Q: The target is a DUF5069 domain-containing protein from Verrucomicrobiota, possibly just one domain of it: MTEPAELPLESLKTLTTRSRRECSCAMMPPDKLRSLALDLNQTAPRSPYAPLGASFPAVAARLVDKCRAELLGRAGSYHYNCPMDRRFFAASGLEPAALRDFISTGADDVEVTSWMRARAKAPPEQIAAWSRRFRANPLWRLLEFEDWLHKMWQRRGQI

The starting design is a 64-residue minibinder: SKEYPEDKIYLMSRYAYRMEEVRKRIIKTAEAGDEKILRLNIFFYNEFKGTYLFFEYLLIKALN

In silico complex, binder last:
């Protein structure tokens, strides 16, 4: 009988799936995360043109804002790891879940930038070239305008 | 051209999403009878719609 090669490991994994404990009180967000996060029901994240340090000239600052807000339930209709963010993650080789985990510790922009630089699989010159191509598209001004309209609408159009 | 089709599709989807979100609030505002807020929501709907239609116009011009 030719059983699959998985039998021993599969049994151990089934028995020892020791995941994280429940996300009860021990997983409260750090005070630092709360102070850094925007309320995206009331304002907009940074522009896709905004840099995160020298290492990430486009997109990253915006997705960090969305990530912080999402961790606190303040993202509204903004989503971390949206299609634009996925383009950035593909280009940089960064893993969105790992970055979210690091941001959840309350890391500020300097710490996040250093972490991302250390973990990016793409070399700095490739990220710079990708960012220049991204920033060369003027249509992102329409995303900035959409952000502004949404912010104004949230402030003035509420029941 | 430097335009990327996925970028255009993404931007159009953002505007379409906002138009639908505002349209739902127009209905709720009309049901609530708040004329001032209703007019504001119609204004924002038309701003998102105008930009969306301008974007479609640019796509049609690019095809010609």
């Amino acid at each position: 009988m030719t059983e699959p090669a998985e039998l021993p490991l599969e049994s151990l994994k089934t028995l020892t799936t020791r995941s994280r404990r429940e996300c009860s009180c021990a997983m409260m967000p750090p005070d630092k995360l709360r102070s850094l996060a925007l309320d995206l029901n009331q304002t907009a994240p940074r522009s896709p043109y905004a840099p995160l340090g020298a290492s990430f000239p486009a997109v990253a600052a915006r997705l960090v804002d969305k990530c912080r807000a999402e961790l606190l339930g303040r993202a509204g209709s903004y989503h971390y790891n949206c299609p634009m963010d996925r383009r950035f993650f593909a280009a940089s080789g960064l893993e969105p879940a790992a970055l979210r985990d690091f941001i959840s510790t309350g890391a500020d922009d300097v710490e996040v930038t250093s972490w991302m630089r250390a973990r990016a699989k793409a070399p700095p010159e490739q990220i710079a070239a990708w960012s220049r191509r991204f920033r060369a598209n003027p249509l992102w001004r329409l995303l900035e305008f959409e952000d502004w309209l949404h912010k104004m609408w949230q402030r003035r159009g509420q029941i | 051209s430097k335009e990327y089709p996925e970028d255009k599709i993404y931007l159009m989807s953002r505007y379409a999403y906002r138009m639908e979100e505002v349209r739902k609030r127009i209905i709720k505002t009309a049901e609530a009878g708040d004329e001032k807020i209703l007019r504001l929501n119609i204004f924002f709907y038309n701003e998102f719609k105008g930009t969306y239609l301008f974007f479609e116009y640019l796509l049609i011009k690019a095809l010609n």

What site does it occupy?

A: A mostly helical surface. The target's L139, W140, L142, L143, L149 and W153 form a hydrophobic stretch, with the charged R87, E146 and R156 alongside, and both binder helices lie against it. All structures and binding effects here are evaluated by computation, not measured. Each trial is compared with the parent sequence, meaning the best design so far.

Q: If R25→E were the only difference from the parent sequence, would binding remain the same?

A: No, it is predicted to decrease sharply. On binder helix 1, R25 rests against target W153 and hydrogen bonds to the backbone of target G157. Glutamate shortens the side chain and reverses its charge, and the variant has no reliable placement from which to read new contacts.

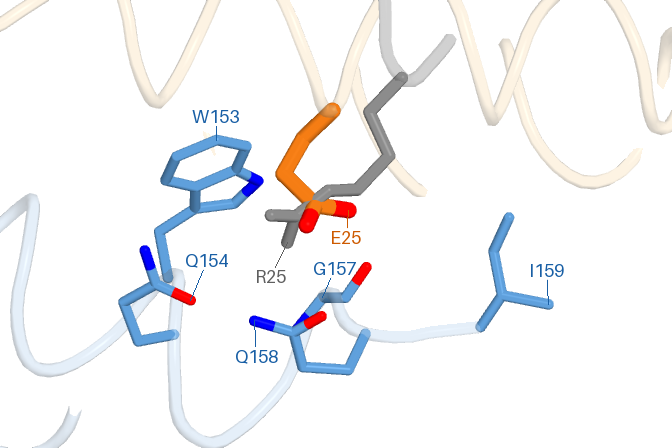
R25→E overlaid on the parent's pose near target W153 and G157, with the old side chain gray, the new one orange and target residues blue. Each close-up shows one of several predicted models, with close polar atoms joined by dashes; the description keeps to bonds found in a majority of the models.

Q: Is V22→I likely to harm binding?

A: Yes, the predicted harm is large. V22, on binder helix 1, touches target W153, whereas isoleucine keeps no consistent contact. Binder E21 also loses W153, and binder I37 and L40 lose target G157 and R156, so the extra bulk may disturb the local fit.

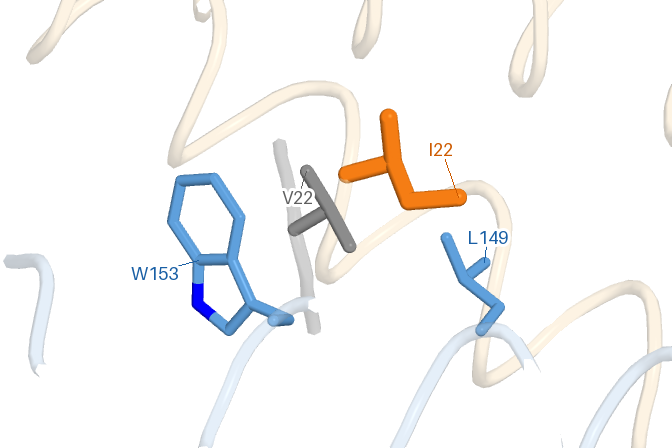
V22→I beside target L149 and W153.

Q: Is binding worse or better with N41→L?

A: Much worse, in the prediction. From binder helix 2, N41 hydrogen bonds to target W153 and the backbone of G157. Leucine is similar in size but its side chain cannot form these bonds, which may be why no convincing complex emerges.

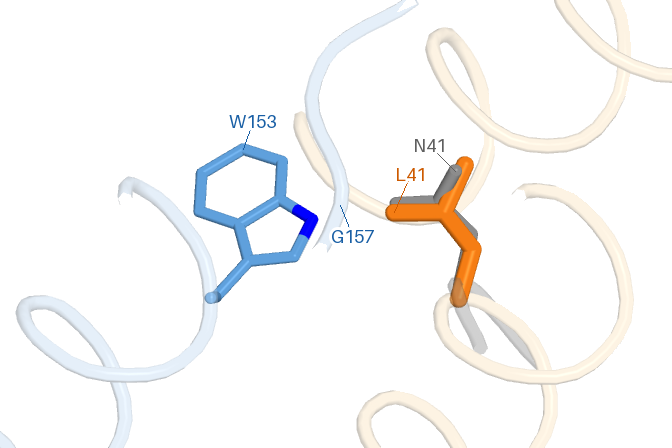
N41→L overlaid on the parent's pose, with target W153 and G157.

Q: Is the F48→D variant a stronger binder?

A: No, it is predicted to be far weaker. F48, on binder helix 2, lies against target E146 and L149. The variant's position is uncertain, but aspartate would remove a hydrophobic ring and put negative charge near that glutamate.

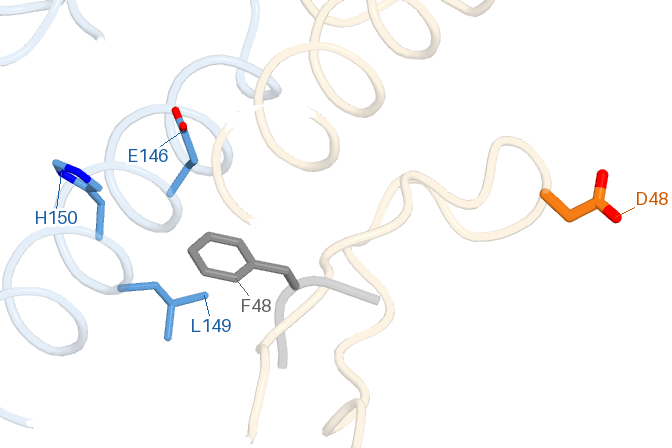
F48→D overlaid on the parent's pose, with target E146, L149 and H150.

Q: With F55→L as the only change, would binding stay the same?

A: No, predicted binding increases greatly. F55, on binder helix 2, touches target L139 and L142, while leucine keeps only L142. A smaller hydrophobic side chain may fit more comfortably, though the contacts alone don't explain the gain. L55 joins the parent sequence.

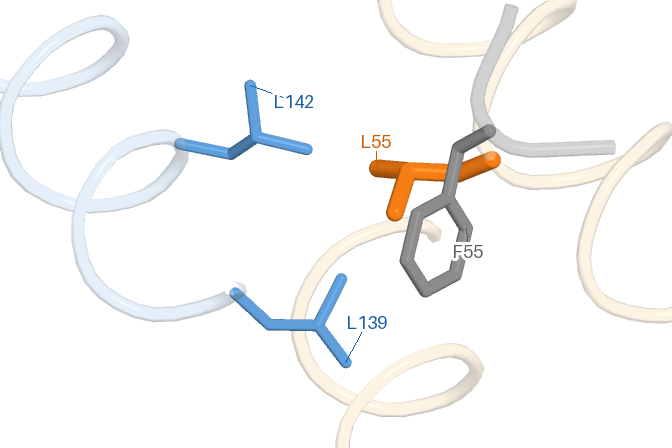
F55→L beside target L139 and L142.

Q: Is R14→Y likely to be harmful?

A: Yes, it is expected to be very harmful. R14, on binder helix 1, forms a salt bridge with target E146 and touches L143, although it sits near the target's similarly charged R62. Tyrosine yields no dependable pose, suggesting that the bridge outweighs any repulsion.

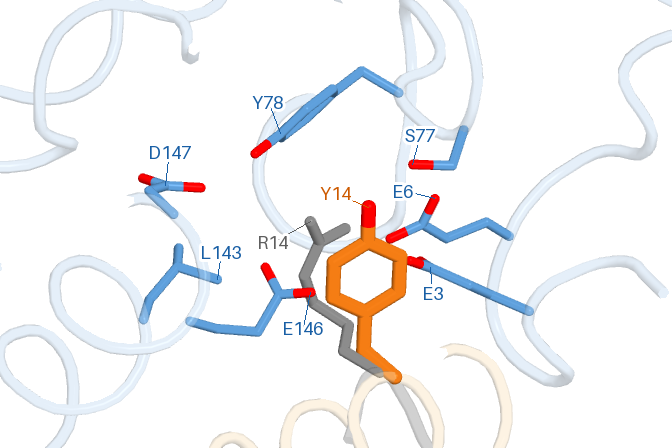
R14→Y overlaid on the parent's pose, with target S77, Y78, L143 and E146.

Q: Does D7→V make binding worse or better?

A: Far worse, as modelled. D7, early in binder helix 1, makes a salt bridge to target R87, hydrogen bonds to N137 and rests on W140. Valine only grazes target P83 and L139. The binder shifts, and its Y10 and L11 lose hydrophobic contacts. A new bridge from binder E6 to target R86 apparently cannot compensate.

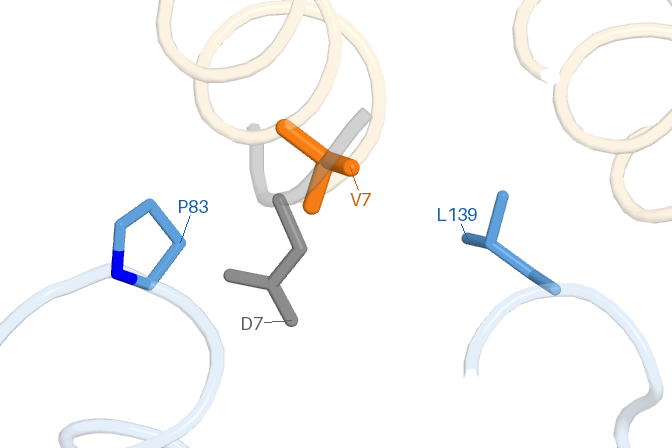
D7→V near target P83 and L139, with the parent overlaid on the new pose.

Q: Does Y4→S give a stronger binder?

A: No, a much weaker one is predicted. In the current parent, Y4 at the start of helix 1 leans on target N137. With serine, the binder cannot be placed with confidence. The mutation keeps a hydroxyl, so the missing ring is the likelier cause.

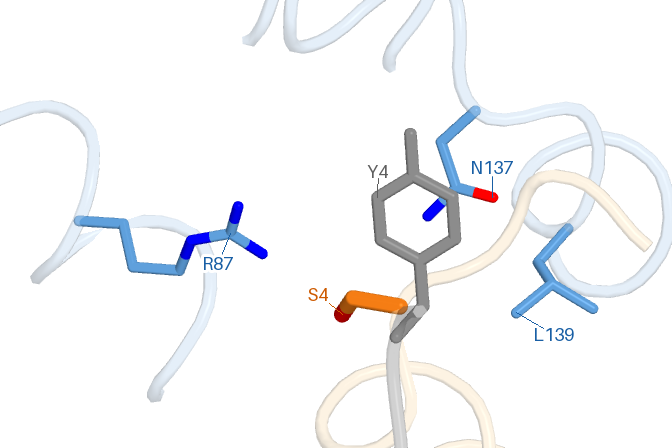
Y4→S overlaid on the parent's pose, with target R87, N137 and L139.

Q: If F44→W were the sole difference, would binding be unchanged?

A: No, computed binding falls steeply. F44, on binder helix 2, nestles against target L149, M152, W153 and R156. Tryptophan keeps all but R156, while binder R14 trades target L143 for hydrogen bonds to S77. The larger ring may subtly alter how the helices sit.

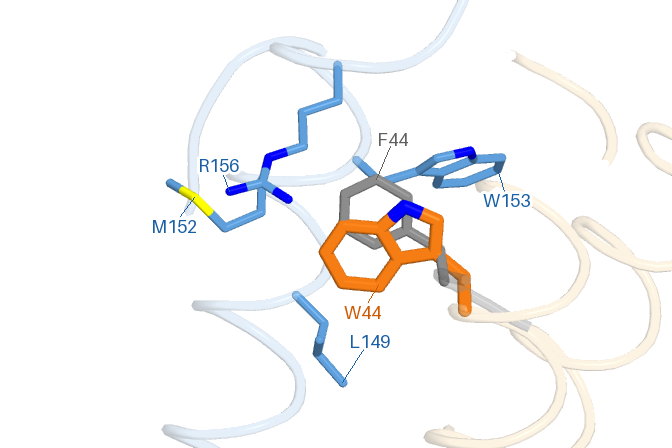
F44→W among target L149, M152, W153 and R156.

Q: Is V22→W likely to hurt binding?

A: Yes, badly, according to the prediction. Like valine, tryptophan touches target W153, but binder E21 loses that residue, as it does with isoleucine here. Both larger replacements fare poorly, which suggests limited room.

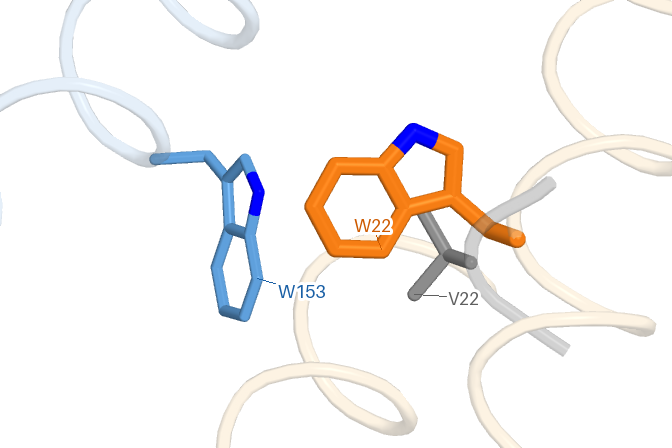
V22→W beside target W153.

Q: Is binding worse or better with R14→I?

A: Predicted binding is much worse, and no trustworthy pose results. Isoleucine might suit target L143, but it cannot replace arginine's salt bridge to target E146. Together with the tyrosine trial, this points to a need for a long, positive side chain.

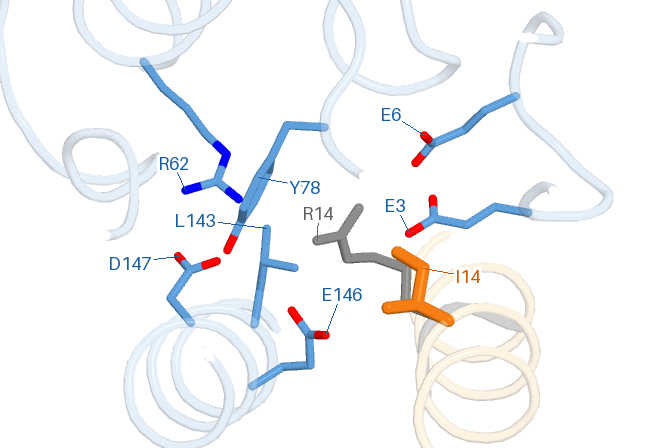
R14→I overlaid on the parent's pose, with target R62, L143 and E146.

Q: Is the D7→Y variant a stronger binder?

A: No, it is modelled as far weaker. Tyrosine retains target W140 but gives up the polar links to R87 and N137. The binder shifts, and its Y15 loses a hydrogen bond to the backbone of target L142. As with valine, losing the charge seems to unseat helix 1.

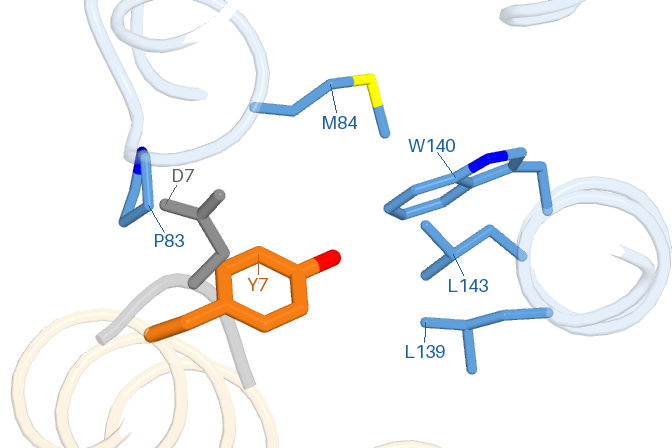
D7→Y near target P83, M84 and W140, with the parent overlaid on the new pose.

Q: Would binding hold steady with K28→N alone?

A: No, a large drop is predicted. K28, late in binder helix 1, reaches I159 in a target loop, while asparagine finds no stable partner. The pose moves, and binder L11 loses target L139 and L143. Lysine's long hydrocarbon stem may help hold the binder in position.

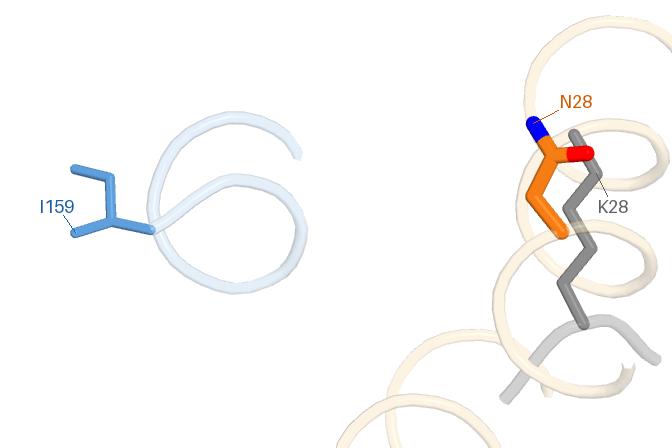
K28→N beside target I159.

Q: Is R25→E likely to be harmful in the parent that carries L55?

A: No, here it is predicted to be beneficial. Glutamate gives up arginine's contacts with target G157 and I159, keeps W153 and forms a salt bridge with R156, a plausible source of the gain. Binder L11 and Y15 also pick up target L142 and F145.

The same mutation fares far worse alongside binder F55, so its effect depends on the surrounding sequence, although the contacts don't show why. E25 is carried forward.

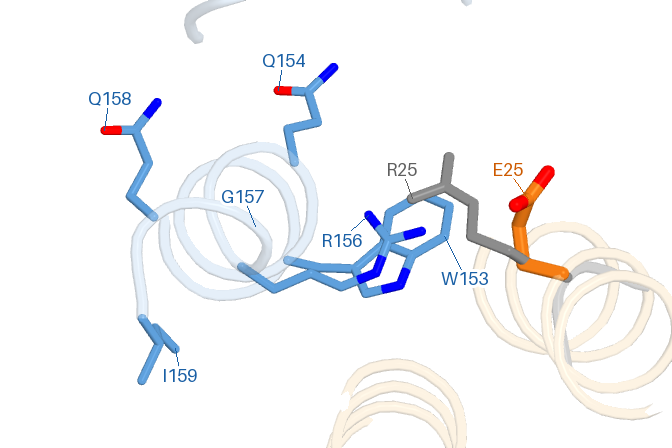
R25→E among target W153, R156, G157 and I159.

Q: Does L55→I leave binding worse or better?

A: Worse, by the prediction. Either side chain touches target L142, but elsewhere binder D7 and K36 lose hydrogen bonds to target N137 and the I159 backbone. Isoleucine branches closer to the backbone and generally suits helices less well, which might account for it.

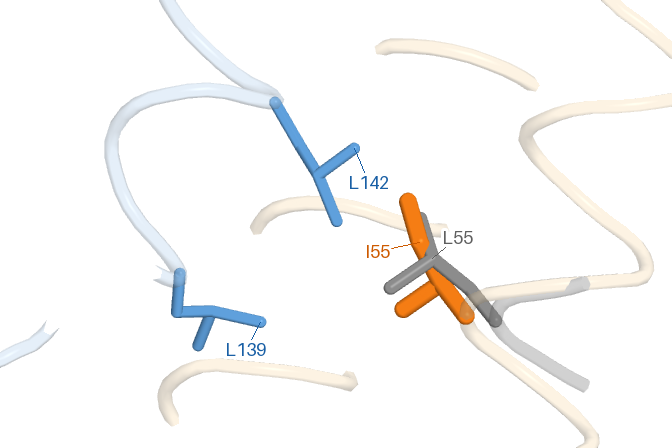
L55→I beside target L139 and L142.

Q: Does the L58→I variant bind more strongly?

A: No, it is expected to bind far more weakly. L58, on binder helix 2, only brushes target L139, and isoleucine has no lasting contact. Binder Y15 and E21 lose target F145 and W153. So small a local change doesn't readily explain the size of the effect.

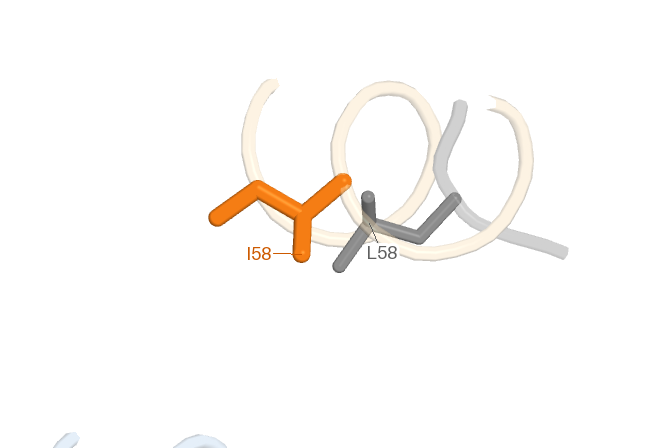
L58→I with the parent overlaid on the new pose and no target residue near enough to draw.

Q: If K8→I were the only difference, would binding remain the same?

A: No, it is predicted to increase. At this spot on binder helix 1, both residues lie against target L139, and an uncharged, hydrophobic side chain plausibly suits that leucine better. Binder E3 also gains a salt bridge and a backbone hydrogen bond with target R87, while binder D7 loses its bond to N137. I8 enters the parent sequence.

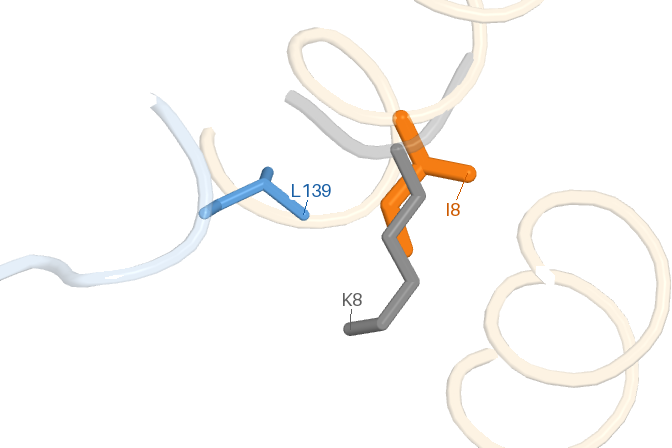
K8→I beside target L139.

Q: Is F48→E likely to damage binding?

A: Yes, severe damage is predicted. In this parent, F48 covers target L149, and glutamate leaves the binder without a credible placement. It does poorly just as the shorter aspartate does, suggesting that an acid cannot stand in for the ring.

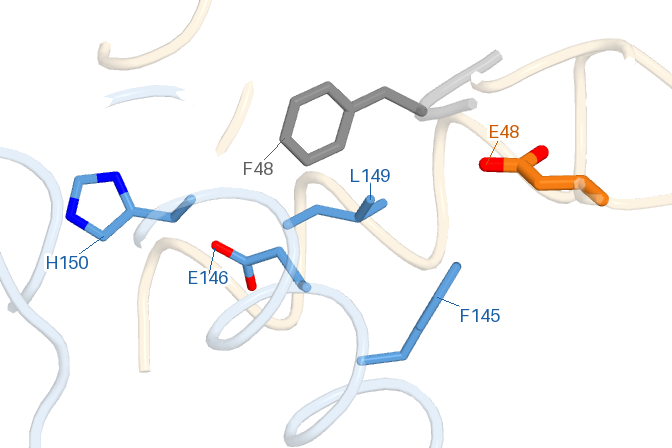
F48→E overlaid on the parent's pose, with target F145, E146, L149 and H150.

Q: Which design ranks highest overall?

A: The one combining K8→I, R25→E and F55→L. Its predicted binding is far better than the starting design's, and its interface is modelled with confidence.

Its sequence is: SKEYPEDIIYLMSRYAYRMEEVRKEIIKTAEAGDEKILRLNIFFYNEFKGTYLFLEYLLIKALN

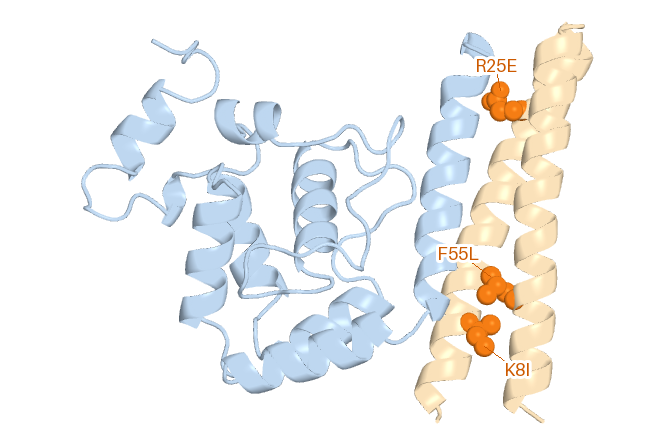
The whole final complex, with the target pale blue, the binder pale orange and the side chains from K8→I, R25→E and F55→L as orange spheres.

Q: What does this target want from a binder?

A: The predictions favor hydrophobic cover along the target's helical stretch, with complementary charges beside it. On binder helix 1, that means I8 and L11 against target L139, a compact V22 against W153, a ring at position 4 and a long side chain at 28. The favored charges are binder D7 facing target R87, binder R14 facing E146 and, with L55 present, binder E25 facing R156. Binder Y10, L11, Y15 and R18 also make extensive contacts, though no trial tests them.

On binder helix 2, the predictions favor a polar N41 bonding to target W153, phenylalanines at 44 and 48 over target L149, and leucine at 55 against target L142. They argue against uncharged replacements at binder positions 7 and 14, extra bulk at 22 or 44, acids at 48, and isoleucine in place of leucine at 55 or 58.